Scientist: What is the target, and what are we starting from?

Colleague: The target is a calponin-homology (CH) domain-containing protein from Pentapetalae, a group of flowering plants. The binder is a nanobody.

Scientist: Here is the target sequence: MATSIGIMDSAYFVGRNEILTWINNRLQLNLTRIEEAASGAVQCQMMDMTYPGVVPMHKVNFDAKTEYDMIQNYKVLQDVFNKLKIEKHIEVSRLVKGRPLDNLEFLQWLKRYCDSVNGGIMNENYNPVERRVKGGNRNVKGPKSSKSLQTNTMNYSGSGDSLSMN

And the starting nanobody: QVQLVESGGGLVQAGASLRLSCAASGSMSGLIPVQMGWYRQAPGKQRELVAAIIVVVDITNYADSVKGRFTISRDRAKNMVYLQMNSLKPEDTAVYYCNFTFLEGPRALHSWGQGTQVTVSS

Where does it sit?

Colleague: On a patch of loops and helices. Numbering runs sequentially along each chain, with no antibody scheme. The binder's CDR1 and CDR2 lie around target Tyr51, CDR3 meets the helix carrying Tyr113, and the framework rests against Ile121 and Asn125. All the structures and binding outcomes here are computed, and none is measured.

Scientist: Take N61Y. Binder Asn61, in CDR2, lies against target Pro52 and hydrogen-bonds to its backbone. What does tyrosine do?

Colleague: Predicted affinity falls sharply, and no reliable pose emerges. Tyrosine probably cannot reproduce the short amide's hydrogen bond, and its ring may not fit. The starting design remains the incumbent, our best so far.

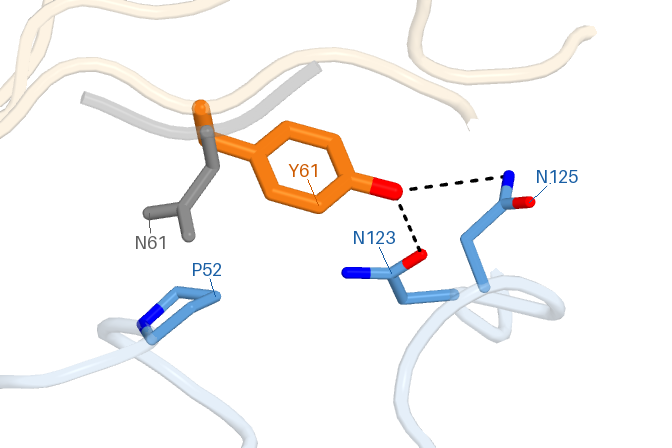
N61Y near target Pro52, Asn123 and Asn125, with the old side chain gray, the new one orange and target residues blue. Here and below, any dashes link polar atoms that lie close in one sampled model; the text follows the consensus of the predictions, so the two can differ.

Scientist: What about I54F? Binder Ile54, also in CDR2, rests on target Tyr51.

Colleague: That is a much poorer predicted binder, with no dependable placement on the target. Pairing aromatic rings sounds attractive, but phenylalanine may be too bulky here. Ile54 stays.

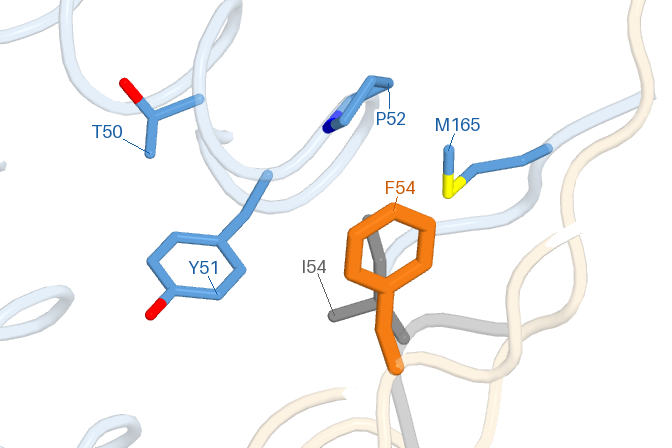
I54F with target Thr50, Tyr51 and Pro52.

Scientist: In CDR3, Pro106 only grazes target Tyr113. How does P106M fare?

Colleague: Predicted binding is essentially unchanged, so we keep proline. Methionine reaches target Lys88 and Trp109, but that contact may merely offset the loss of proline's rigidity.

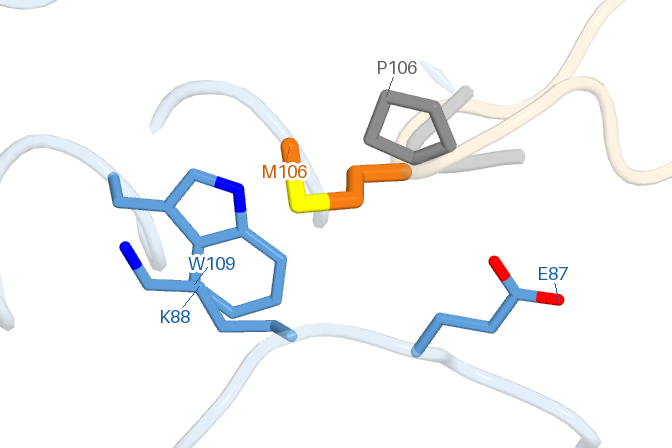
P106M with target Glu87, Lys88 and Trp109.

Scientist: And L103V, shortening the CDR3 leucine that leans on target Tyr113?

Colleague: Predicted affinity rises, and this becomes the incumbent. Valine settles on target Ile86 and the pose shifts. Binder Gly105 forms a backbone-to-backbone hydrogen bond with target Glu87, and binder Val57 meets target Val54. Binder Tyr62 replaces Asp64 in bonding to target Asn125, while binder Ala108 loses target Ser116. The shorter side chain plausibly lets CDR3 approach the Glu87 loop.

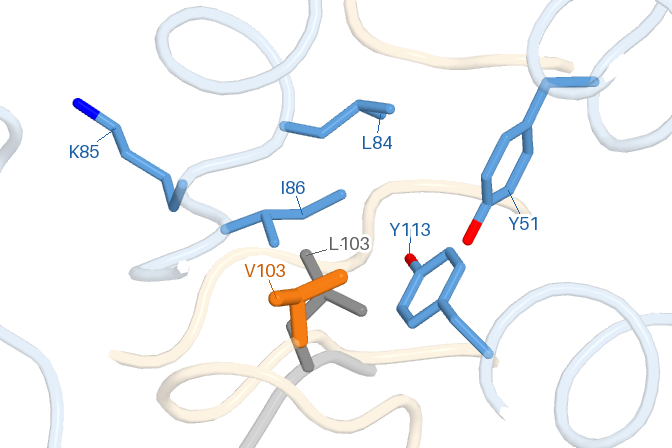
L103V with target Tyr51, Ile86 and Tyr113.

Scientist: Gln35 in CDR1 now sits against target Tyr51. What happens with Q35R?

Colleague: The modelled interaction gets stronger, and the change is carried forward. Arginine hydrogen-bonds to the backbone of target Val117; its length and hydrogen-bond donors suit a distant carbonyl, which may explain the gain. Binder Val56 also regains target Leu84, and binder Asp64 recovers its bond to target Asn125.

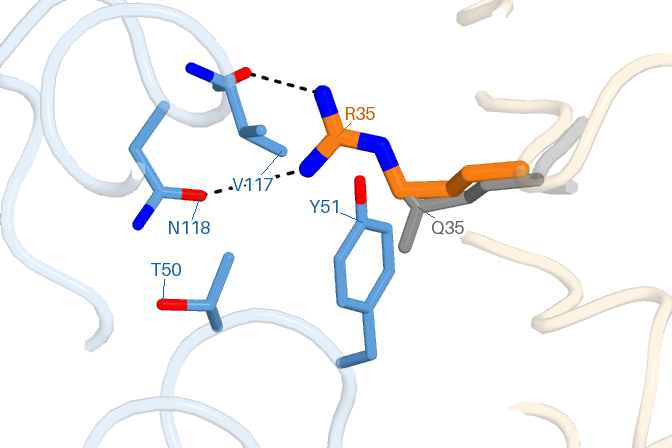
Q35R with target Tyr51, Val117 and Asn118.

Scientist: That Val56 is in CDR2, against target Leu84. Suppose the change is V56Q?

Colleague: Predicted affinity holds about level, so the incumbent stands. Glutamine lies along target Lys83 and Lys85, and the pose moves. Binder Ile32 gains target Lys85 and binder Thr101 gains target Val117. Binder Val57 trades target Val54 for Lys83, and binder Tyr62 loses its bond to target Asn125. The gains and losses seem to cancel.

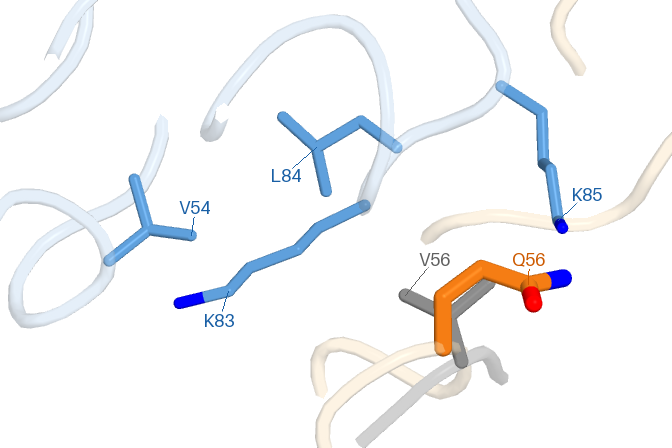
V56Q with target Lys83, Leu84 and Lys85.

Scientist: And V56T, replacing the same valine on target Leu84?

Colleague: This is a better predicted binder and takes over as incumbent. Threonine touches target Lys85 and hydrogen-bonds to the backbone of Lys83. It keeps valine's branched shape while adding a hydroxyl, and glutamine makes no such bond, so that bond is a likely contributor. Binder Ile32 and Val57 rearrange as they do with glutamine, and binder Val34 leaves target Leu84. Binder Arg35 gives up its bond to target Val117 and rests on Tyr51.

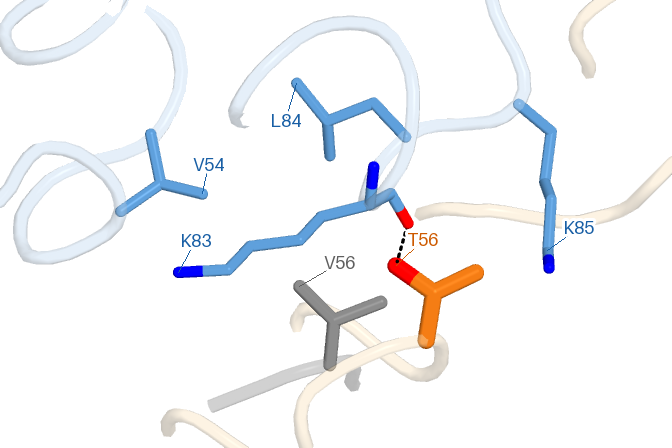
V56T with target Lys83, Leu84 and Lys85.

Scientist: Now P33L together with R35Q, both in CDR1. Pro33 has no consistent target contact, and Arg35 is on target Tyr51.

Colleague: Predicted affinity increases, and both changes enter the incumbent. Leu33 has no lasting contact either, and the restored Gln35 stays on target Tyr51. Binder Asp64 bonds through its backbone to target Asn125, while binder Glu48 comes near target Glu124, normally an unfavorable pairing. The contacts don't clearly explain the gain, and neither change can take the credit alone. Arginine may have become dispensable once its hydrogen bond was gone.

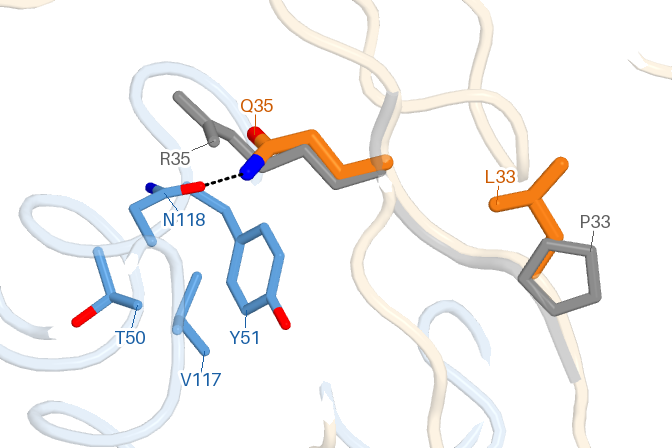
P33L and R35Q with target Tyr51, Val117 and Asn118.

Scientist: How about I54F with I59P? In CDR2, Ile54 contacts target Tyr51 and Ile59 contacts target Gly53.

Colleague: Predicted binding is far weaker, the pose is uncertain, and neither change is kept. Phenylalanine alone does similar damage in the starting design, so it is the natural suspect. Proline could also distort the loop, but its effect isn't separated.

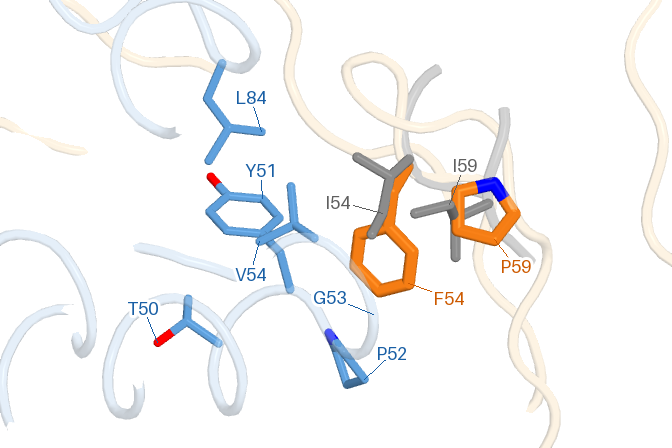
I54F and I59P laid onto the earlier design's pose, with target Tyr51, Pro52 and Gly53.

Scientist: What of V57I with G105S? Binder Val57 touches target Lys83, and binder Gly105 has that backbone bond to target Glu87.

Colleague: Predicted affinity decreases steeply, so the incumbent stays. Ile57 keeps target Lys83 and adds Val54, while Ser105 lies against target Glu87 and bonds to its backbone. A few contacts appear elsewhere, but the glycine's backbone-to-backbone bond is gone, binder Val103 loses target Tyr113, and binder Pro106 loses its backbone bond to target Trp109. That suggests trouble in CDR3, though this pair alone can't assign blame.

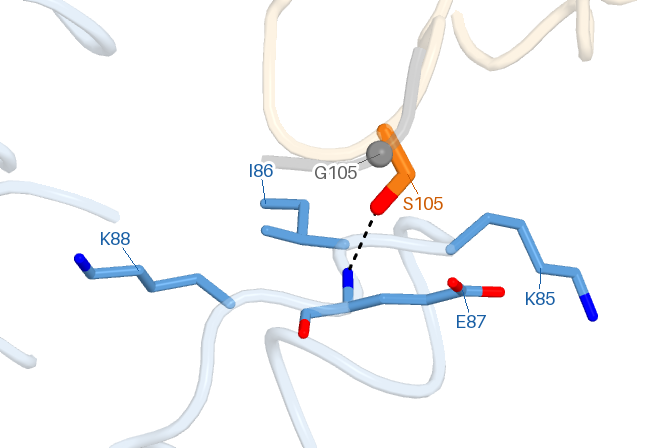
G105S with target Ile86, Glu87 and Lys88.

Scientist: Consider G105M with P106K. Binder Gly105 bonds to target Glu87, and binder Pro106 rests on target Lys88 while bonding to Trp109.

Colleague: The modelled interaction gets much weaker, with no trustworthy pose, and both are dropped. Methionine may crowd the close backbone approach, while lysine removes proline's constraint and could put positive charge beside target Lys88. Either might be responsible.

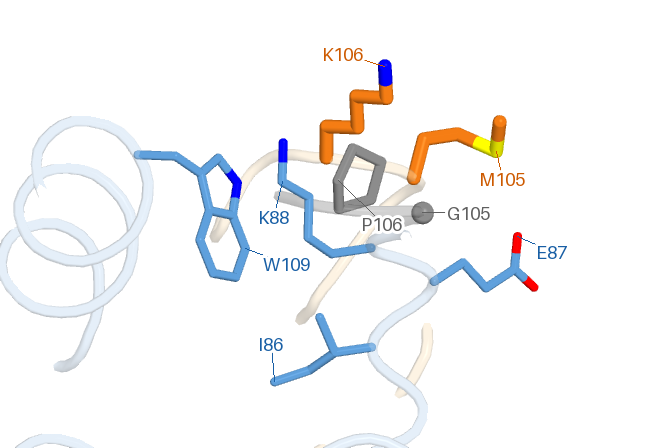
G105M and P106K laid onto the earlier design's pose, with target Glu87, Lys88 and Trp109.

Scientist: Thr101 in CDR3 sits on target Val117. Does T101V alter anything?

Colleague: It is about as good a predicted binder, and threonine is retained. The similarly shaped valine makes the same contact, suggesting that the hydroxyl matters little here.

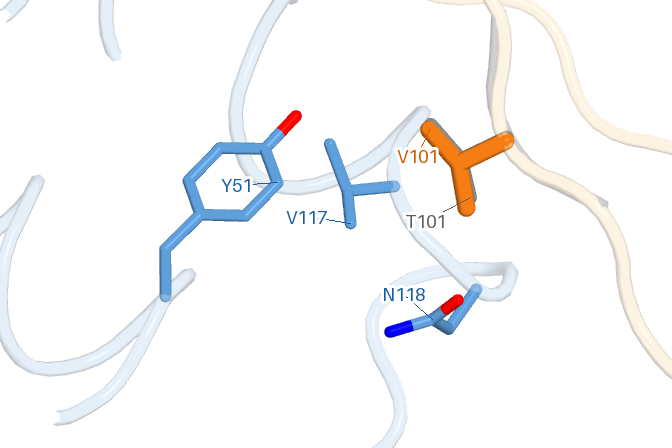
T101V with target Tyr51, Val117 and Asn118.

Scientist: What does G105L do, at the glycine bonded to target Glu87?

Colleague: Predicted affinity falls a long way, and the incumbent holds. Leucine touches target Ile86, Glu87, Lys88 and Tyr113, and binder Arg107 and Ala108 gain contacts around target Ser116. Yet the backbone bond to Glu87 disappears, binder Tyr39 loses target Asn118, and binder Thr101 loses target Val117. The added bulk seems to gain local contact at the expense of the wider fit.

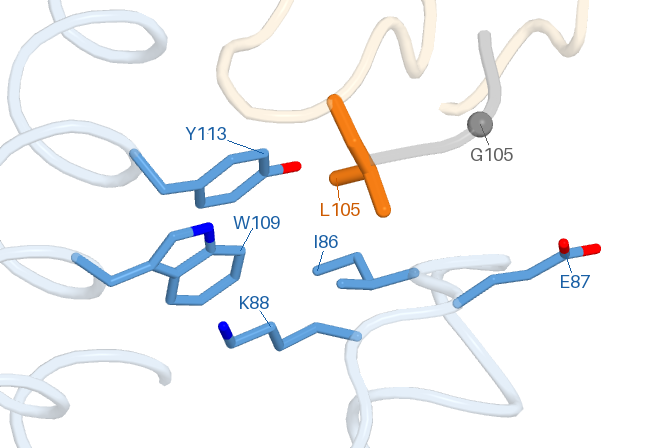
G105L, with the old binder laid onto the new pose, near target Ile86, Glu87, Lys88 and Tyr113.

Scientist: And G105S by itself, in place of that same Glu87-bonded glycine?

Colleague: Again predicted binding is much weaker, so glycine stays. Serine bonds to the backbone of target Glu87, but binder Val103 and Pro106 lose target Tyr113 and Trp109, just as in the paired design. Serine is therefore enough for a large drop without V57I. Since small and large replacements both fare badly, the loop probably needs glycine's lack of a side chain or its unusual backbone freedom.

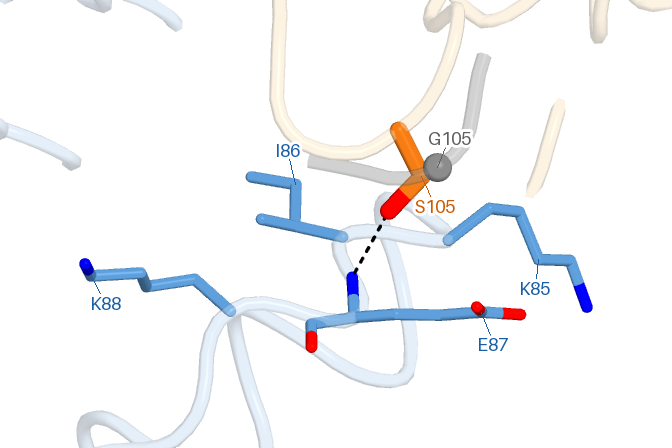
G105S with target Ile86, Glu87 and Lys88.

Scientist: What about I54V, trimming the CDR2 isoleucine on target Tyr51?

Colleague: Predicted affinity stays about the same, and the incumbent is unchanged. The new valine keeps target Tyr51 and also touches the target's own Val54, as does binder Ile59. Binder Leu49 gains target Asn123, while binder Val34 loses target Tyr51. The position seems to tolerate a smaller branched side chain far better than an aromatic ring.

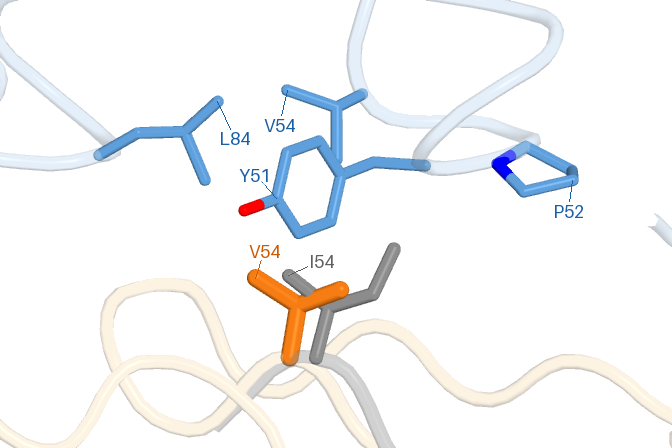
I54V with target Tyr51, Pro52 and Val54.

Scientist: Which design comes out best overall?

Colleague: The one carrying P33L, V56T and L103V, with position 35 back at glutamine. It is a far better predicted binder than the start, and its interface is modelled with confidence.

Its sequence is: QVQLVESGGGLVQAGASLRLSCAASGSMSGLILVQMGWYRQAPGKQRELVAAIIVTVDITNYADSVKGRFTISRDRAKNMVYLQMNSLKPEDTAVYYCNFTFVEGPRALHSWGQGTQVTVSS

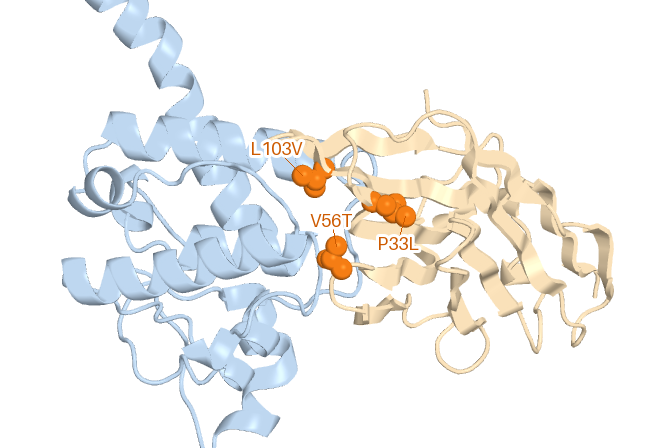
The final complex, with the target pale blue, the binder pale orange and side chains that differ from the start as orange spheres.

Scientist: So what does this target want from a binder?

Colleague: The predictions favor compact side chains and hydrogen bonds to the target's backbone. In CDR2, that means isoleucine or valine at 54 against target Tyr51, threonine at 56 bonding to target Lys83, and asparagine at 61 bonding to target Pro52. In CDR3, they favor valine at 103 against target Ile86 and Tyr113, glycine at 105 pairing with target Glu87, and threonine or valine at 101 on target Val117.

Binder Pro106 meets target Lys88 and Trp109, and binder His110 bonds to target Ser116. Framework Tyr39, Arg47 and Trp112 cover target Ile121, though these and His110 are never varied. In CDR1, Leu33 and Gln35 are favored as a pair, with the glutamine on target Tyr51.

The predictions argue against phenylalanine at binder position 54, tyrosine at 61, and replacing Gly105, even with a residue that touches more of the target.